# Reading a nanobody interface on 6-carboxytetrahydropterin synthase

## The two sequences and the site

Target, 6-carboxytetrahydropterin synthase from Sarcina: MNYQYKFKFYVSARHYSNIAGTPTILHPHTWELTLLLTTSNNQLIQFSYLESKISQYLKNFEQKSLNTLEVFINKNCTTEDIAYTFFEDLSNVVLKDDIVLDCLELSENPTRTFIVKR

Binder, the starting nanobody: QVQLQESGGGLVQAGGSLRLSCAASGSSFTFMIMGWYRQAPGKQRELVAHSDNTGYTDYADSVKGRFTISRDNAKNTVYLQMNSLKPEDTAVYYCNAVGANSEGLNVSYWGQGTQVTVSS

Predicted complex (target, then binder):
Amino acid sequence: MNYQYKFKFYVSARHYSNIAGTPTILHPHTWELTLLLTTSNNQLIQFSYLESKISQYLKNFEQKSLNTLEVFINKNCTTEDIAYTFFEDLSNVVLKDDIVLDCLELSENPTRTFIVKR
Amino acid sequence: QVQLQESGGGLVQAGGSLRLSCAASGSSFTFMIMGWYRQAPGKQRELVAHSDNTGYTDYADSVKGRFTISRDNAKNTVYLQMNSLKPEDTAVYYCNAVGANSEGLNVSYWGQGTQVTVSS
């Protein structure tokens, strides 16, 4: 039997992106992140520990203009690019504890969600 | 294409002030996110302040209340007013500009840096 956990986080930041050759104005979003994590069989997770590790990673983006961050240079900094970046980085963060990030969902608002799966 | 040239660095006593300038050449200065970064020997480069194209400013916690970023769009220049300087502010200060290139990619431009040394 394999266990899977779902966690939700929020990140408030500013960004702009280039849509069809036209850059948008730098503007704020609060994104909702949903993470689906798989552990080894019968392995207990201390939720506060895992939540703290993920929150420490996300703090690097909180209240920032994302386009100025090194990880977003040479990218379009769209919600899709942000989601992909979060998925790759958080996969590595949790892998150190033998946890697999299966899915990341990033929502700009309740009606639109971008999903990155393994 | 953007070229950045810093000036105003130097040696100053702790508690003193300096004003750094960064002149930008090229079009689109008004639309760019302008910033100041610093790098002390043996340390990673860190953000000091930036000013976005909407007038919003952001500061590193270590400099809040002491440093002020401003920009003069008519002169294509960004400034960093540094007050109440401390020895830990000693670093090379780099001007940075971020904007979209002709391919729509987010790109970053850097100046050559100016040394700031704060003696105790």

Residues are numbered sequentially along each chain. Both the structures and the outcomes here are computed, not measured: a structure prediction model scores each interface, and that score decides how a mutant fares.

Where does the starting nanobody sit? In the model, its I33, in CDR1, rests on the target's Y16, L26 and T68. From CDR2, H50 meets T68, D52 meets L26 and Y56 lies against R14. CDR3 supplies the rest: V98 lies on N67 and T68, L105 on N74 and K75, and S108 on I73. N106 is the busiest residue, hydrogen bonding to Y16 and to the backbone of N67 and F72, while its own backbone pairs with that of N74 and K75.

Each mutant below is compared with the parent sequence, the best design at that point.

## The R14 edge and the turn of CDR3

Problem: Two CDR2 residues change together, Y56D and D58S. Does an acid serve at position 56 as well as an aromatic ring?

Solution: The mutant comes out level with the parent in the prediction, so the parent sequence stays. Y56 lies against the target's R14; D56 forms a salt bridge with it instead. Position 58 has no steady contact before or after. Presumably a charge pair and a ring contact are worth about the same here.

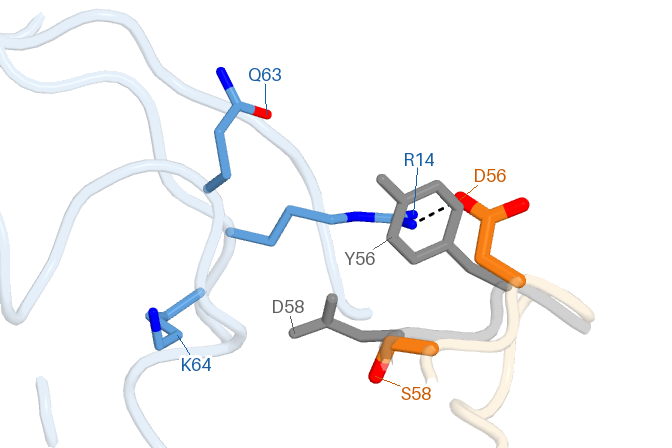
Y56D and D58S near the target's R14, Q63 and K64, with old side chains gray, new ones orange and target residues blue. Throughout, dashed lines are the polar contacts of just the one model drawn; the text counts only contacts that most of the models share.

Problem: Now try a base at the same place, Y56K, along with G104Q in CDR3. What should we expect?

Solution: The modelled interface deteriorates badly, and the parent sequence is kept. The model no longer places the interface with confidence, so the new contacts can't be read. In the parent, Y56 covers R14, and G104 lightly touches the target's N18 and N76. Lysine probably suits position 56 poorly because it brings a positive charge towards a positive arginine, but G104Q may share the blame.

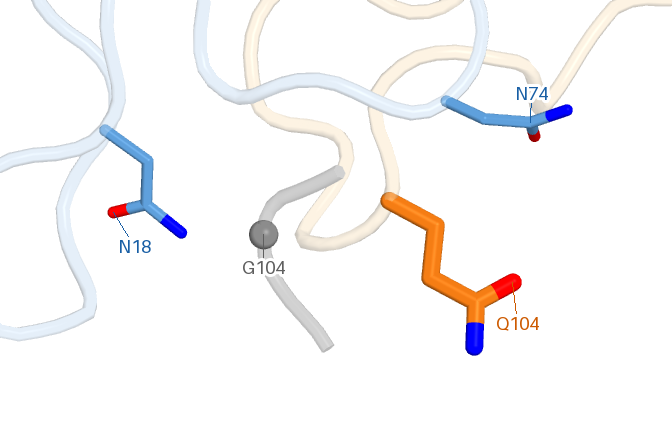
G104Q laid onto the earlier design's pose, with the target's N18 and N74.

Problem: Staying in CDR3, what if G99D and E103I are made together?

Solution: This mutant falls far behind in the prediction, and the parent sequence stands. Before the change, G99 only grazes the target's Y16 and E103 only grazes N18. Afterwards the pose is too uncertain to interpret. Such light contacts don't explain so large a loss, and the pair can't be separated.

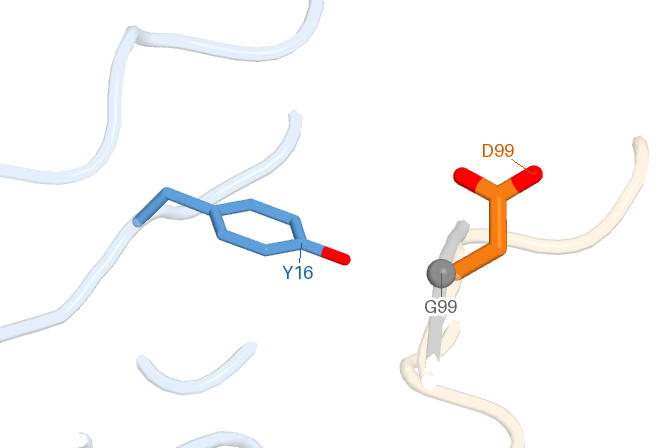
G99D beside the target's Y16.

## The central patch and the ends of CDR3

Problem: I33V trims a CDR1 side chain, while L105R puts a charge in CDR3. Can the interface absorb both?

Solution: No: the modelled interaction gets weaker, and neither mutation is kept. I33 touches the target's Y16, L26 and T68, but V33 keeps only T68, plausibly because valine is smaller. L105 gives up its contacts with N74 and K75, and R105 gains a hydrogen bond to the backbone of N74. That bond does not make up the difference.

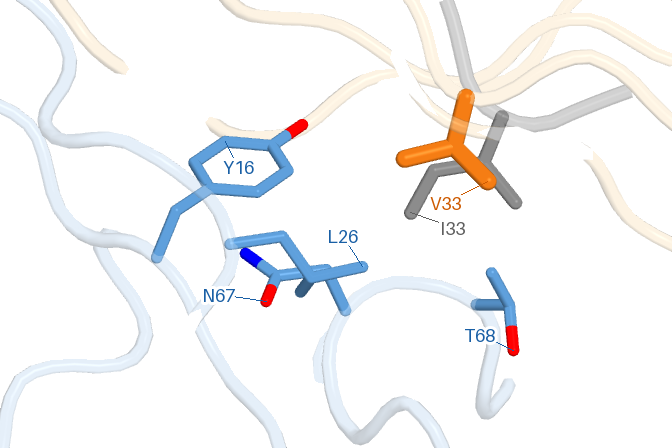
I33V among the target's Y16, L26, N67 and T68.

Problem: Two small CDR3 residues become more polar, A100S and S108H. Is there anything for them to reach?

Solution: The modelled interface improves, and both mutations carry forward into a new parent sequence. S108 touches only the target's I73. H108 keeps that contact, adds T68 and hydrogen bonds to T68's backbone, which fits a larger side chain that is both aromatic and polar. S100 sits lightly by Y16 and N18, where A100 grazed Y16 alone. Elsewhere, the binder's Y56 gains a hydrogen bond to the backbone of Q63.

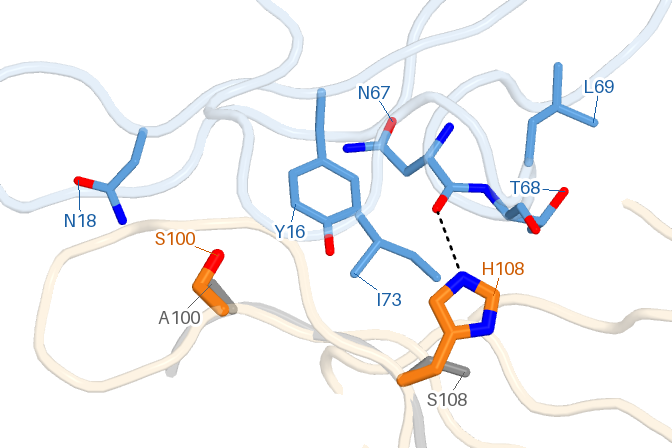
S108H and A100S with the target's Y16, N18, N67, T68, L69 and I73.

Problem: G99Y adds a large ring, and L105I merely rearranges a greasy side chain. Does more surface at position 99 help?

Solution: The mutant underperforms in silico, so the parent sequence remains. Y99 grazes the target's Y16 no more firmly than glycine did. I105 keeps N74 but loses K75, and N106 loses its hydrogen bond to Y16. F31 and S100 gain contacts with Y16, and S100's backbone bonds to N18. One reading is that the added bulk shifts CDR3 without finding a partner of its own.

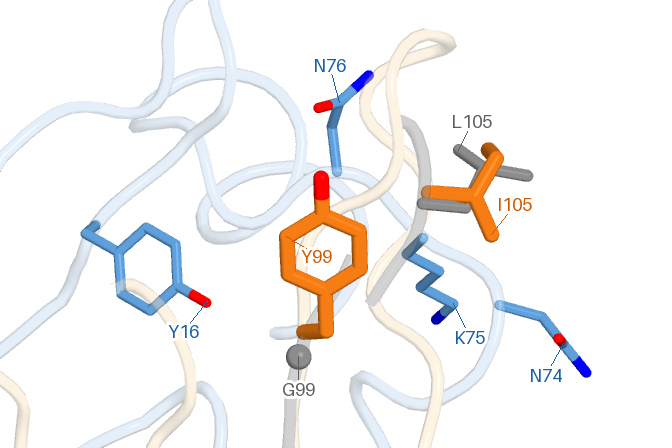
L105I and G99Y near the target's Y16, N74, K75 and N76.

## The acid at position 52 and the N106 network

Problem: What if two tyrosines go in at once, D52Y in CDR2 and V107Y in CDR3?

Solution: The prediction turns sharply against this mutant, and the parent sequence holds. In the current parent, D52 makes a salt bridge with the target's R14 and touches L26, while V107 only brushes N74. The mutant's pose is not reliable enough to show what replaces them. Tyrosine carries no negative charge to offer R14, a likely part of the loss.

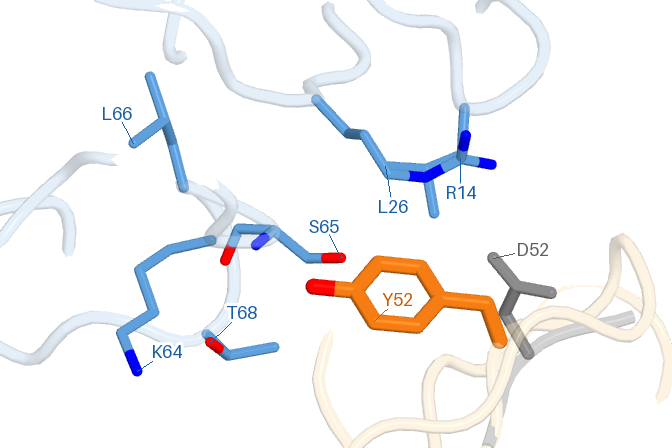
D52Y laid onto the earlier design's pose, with the target's R14, L26, K64, S65, L66 and T68.

Problem: V98I and N106Q are both conservative, each adding one carbon to a CDR3 side chain. Are they harmless?

Solution: Far from it: the modelled interaction gets much weaker, and the parent sequence stays. V98 rests on the target's N67 and T68. N106 hydrogen bonds to Y16 and to the backbone of N67 and F72. Glutamine has the same amide, but its extra length may not fit that network. The model gives no dependable view of the new contacts, and V98I could contribute.

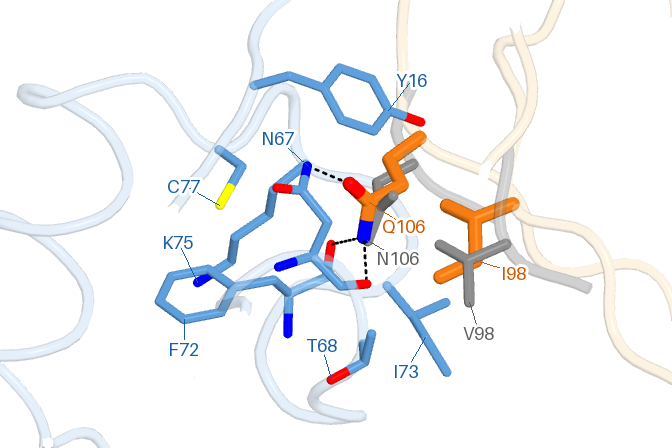
N106Q and V98I with the target's Y16, N67, T68, F72, I73, K75 and C77.

Problem: D58N removes a charge from CDR2 and S100G removes a side chain from CDR3. Do such small losses register?

Solution: They do, as the mutant comes out behind in the prediction and is set aside. D58 loses a slight contact with the target's K64. G100 stays lightly against Y16 and N18, just as S100 did. These contacts change too little to account for the result.

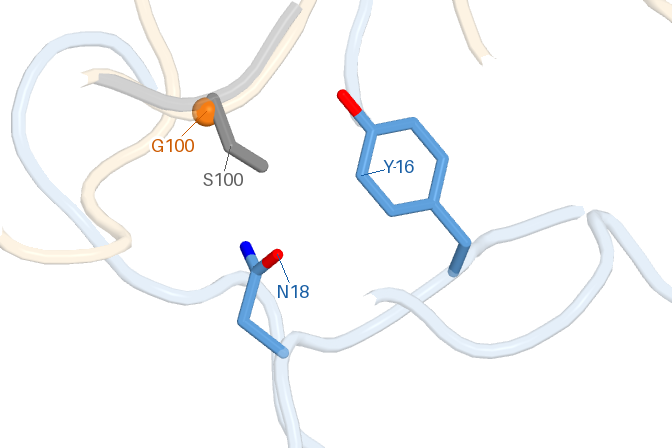
S100G beside the target's Y16 and N18.

Problem: With G99V and N106V, CDR3 turns greasier. Can valine stand in for asparagine?

Solution: The modelled interface deteriorates severely, leaving the parent sequence in place. V106 still touches the target's N67, adds I73 and keeps the backbone pairing with N74 and K75. What vanishes are the hydrogen bonds to Y16 and to the backbone of N67 and F72, as expected of a side chain that cannot form them. V99 touches Y16 as lightly as G99 does, though its added bulk may still matter.

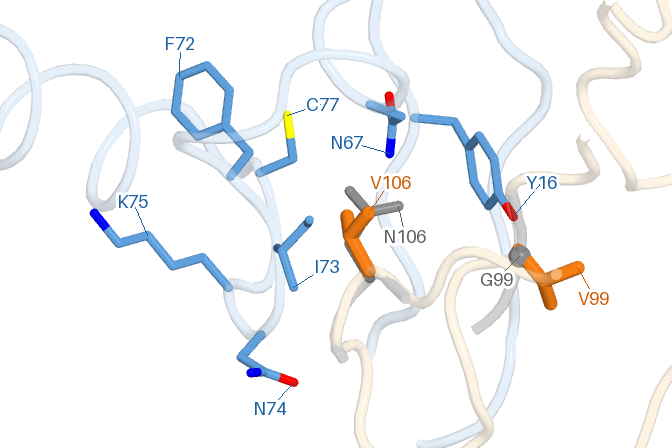
N106V and G99V with the target's Y16, N67, F72, I73, N74, K75 and C77.

Problem: D52N keeps the size of the side chain but drops its charge, and N106K does the reverse, adding both charge and length. Which feature matters?

Solution: The pair can't tell us which, but together they fare far worse in silico, and the parent sequence is unchanged. D52's salt bridge with the target's R14 needs a charge that asparagine lacks. N106 again gives up its amide. With no trustworthy pose for the mutant, the two losses can't be weighed separately.

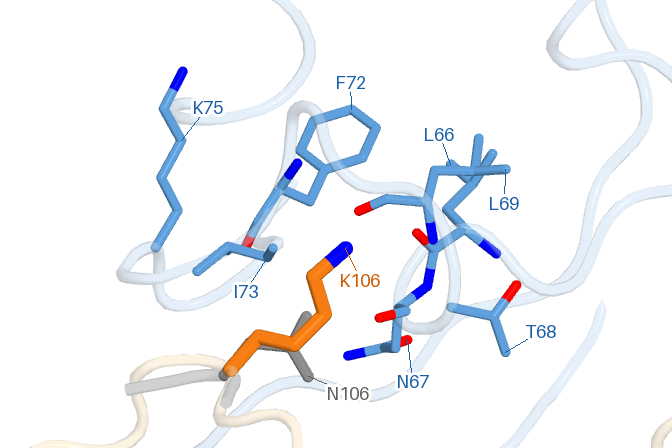
N106K laid onto the earlier design's pose, with the target's L66, N67, T68, L69, F72, I73 and K75.

Problem: D52E keeps the charge and lengthens the side chain, while E103R reverses a charge in CDR3. What does the extra reach do?

Solution: This mutant outperforms the parent in silico, and both mutations carry forward. E52 keeps the salt bridge with the target's R14 and the contact with L26, lies more fully along R14, and adds a hydrogen bond to S65. The longer acid probably reaches what aspartate could not. Position 103 has no steady contact either way, so its share is unknown.

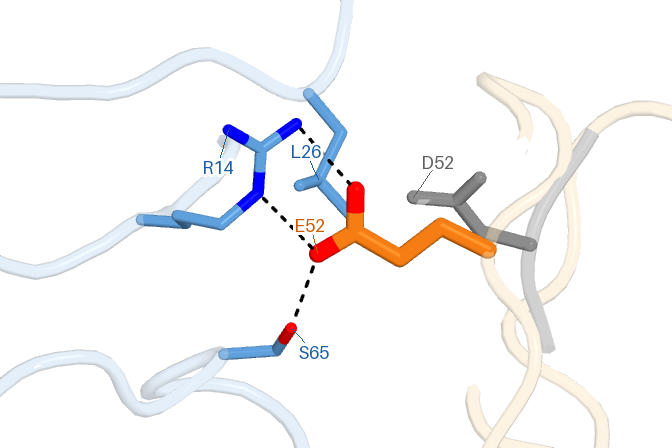
D52E with the target's R14, L26 and S65.

Problem: Test that glutamate with E52Q, and change S100T in CDR3 as well. Is length enough without charge?

Solution: Apparently not: the modelled interaction weakens, and the parent sequence is retained. Q52 touches only the target's L26, losing both the salt bridge with R14 and the bond to S65. T100 loses S100's hydrogen bond to N18, and G104's backbone loses its own bond there. V98's backbone gains one to Y16. The missing charge is a natural suspect, though not the only one.

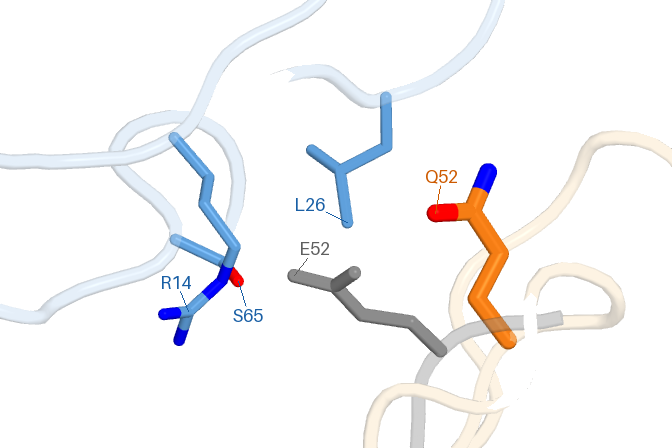
E52Q with the target's R14, L26 and S65.

## The Q63–S65 loop

Problem: Two aromatic rings enter CDR2, H50Y and D58F. Is it wise to spend an acid that sits near a lysine?

Solution: The mutant comes out ahead in the prediction and becomes the parent sequence. H50 touches only the target's T68. Y50 keeps T68, rests on S65, and hydrogen bonds to both S65's side chain and its backbone. D58 gives up a salt bridge with K64, but F58 lies across Q63 and K64. The broader ring contacts seem to repay the lost charge pair.

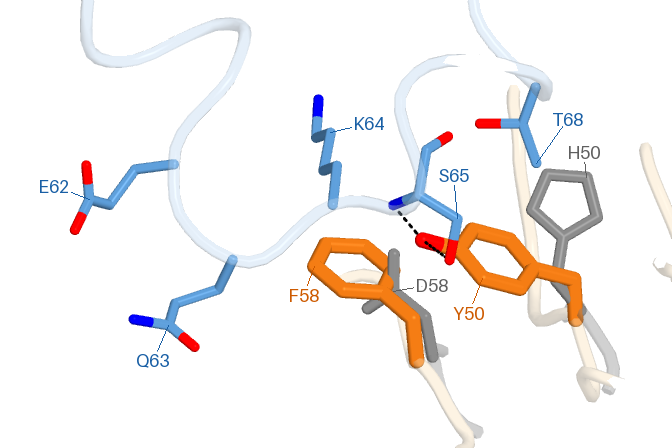
H50Y and D58F with the target's E62, Q63, K64, S65 and T68.

Problem: Reverse one of those changes with Y50H and shorten CDR3 with S100A. What is lost?

Solution: The modelled interface gets worse, and the parent sequence stays. H50 still bonds to the target's S65 and touches T68, but loses the bond to S65's backbone. A100 loses the hydrogen bond to N18, since alanine's side chain has none to give. F58 also lets go of Q63. The blame stays shared.

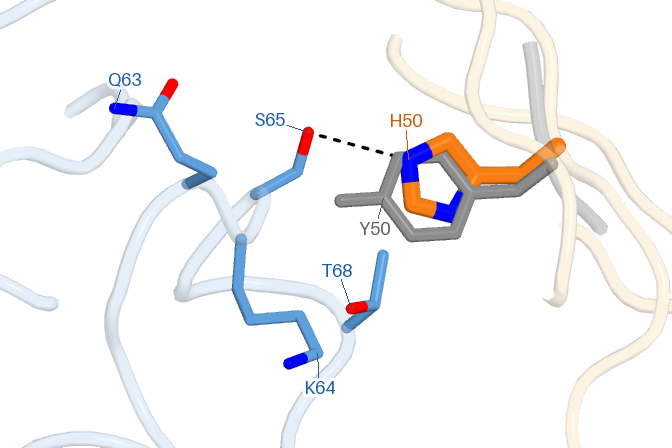
Y50H with the target's Q63, K64, S65 and T68.

Problem: I33F enlarges CDR1 while F58V shrinks CDR2. Does a gain in the centre pay for a loss at the edge?

Solution: Not in this model: the mutant falls behind, and the parent sequence survives. F33 spreads over the target's Y16, L26, S65, N67 and T68, more than I33 reaches. V58, however, has no steady contact where F58 covered Q63 and K64, probably because it is too small. M32 also loses P23, and Y56 its bond to the backbone of Q63, while S100 gains one to Y16.

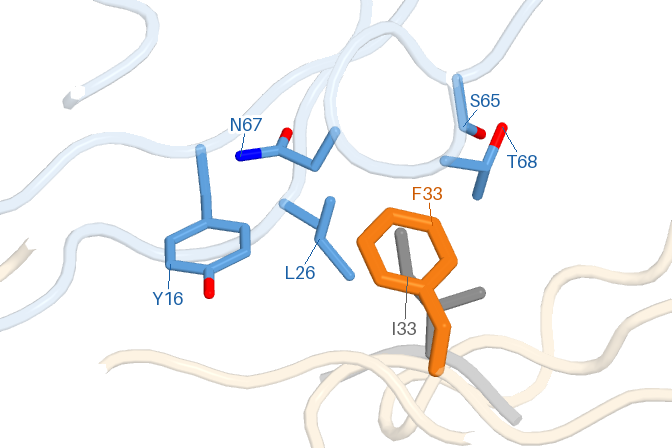
I33F with the target's Y16, L26, S65, N67 and T68.

Problem: Finally, Y50N and E52T shorten two neighbouring parts of CDR2. Can small polar residues do the same work?

Solution: The prediction drops steeply, and the parent sequence is not replaced. Y50 holds the target's S65 and T68; E52 holds R14, L26 and S65. Threonine has no charge for R14, which probably hurts, but the mutant's pose is too uncertain to divide the loss.

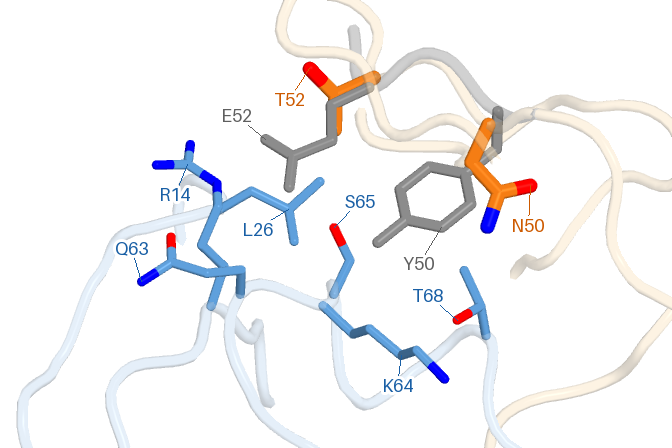
Y50N and E52T laid onto the earlier design's pose, with the target's R14, L26, Q63, K64, S65 and T68.

## The whole interface

The best design therefore carries H50Y, D52E, D58F, A100S, E103R and S108H, and is predicted to be far better than the start: QVQLQESGGGLVQAGGSLRLSCAASGSSFTFMIMGWYRQAPGKQRELVAYSENTGYTFYADSVKGRFTISRDNAKNTVYLQMNSLKPEDTAVYYCNAVGSNSRGLNVHYWGQGTQVTVSS

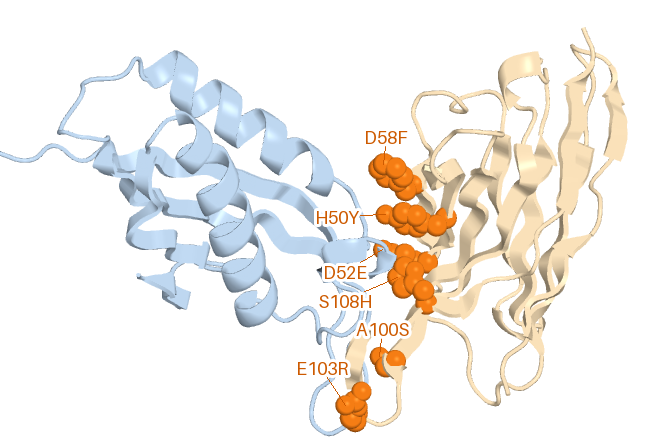
The whole final complex, with the target pale blue, the binder pale orange and the side chains that differ from the start as orange spheres.

What does this target want from a binder? The predictions favor an acid at position 52, long enough to meet both R14 and S65: glutamate improves on aspartate, while tyrosine, asparagine, glutamine and threonine all appear in losing pairs. Around it they favor aromatic residues, with Y50 on S65 and T68, Y56 on R14 and F58 on Q63 and K64. An acid at 56 also holds its own, but a lysine there is best avoided.

In CDR3, N106 looks like the anchor. Glutamine, valine and lysine each coincide with a large loss, although always with a partner mutation. H108 suits T68 and I73, and serine at 100 can bond to N18. G99 is best left small, since aspartate, tyrosine and valine all sit in losing pairs. Medium-sized greasy residues, I33 and L105, remain the favored choices over the central patch and beside N74 and K75, with the same caution about paired changes. Whether any of these designs truly binds is a question for experiment.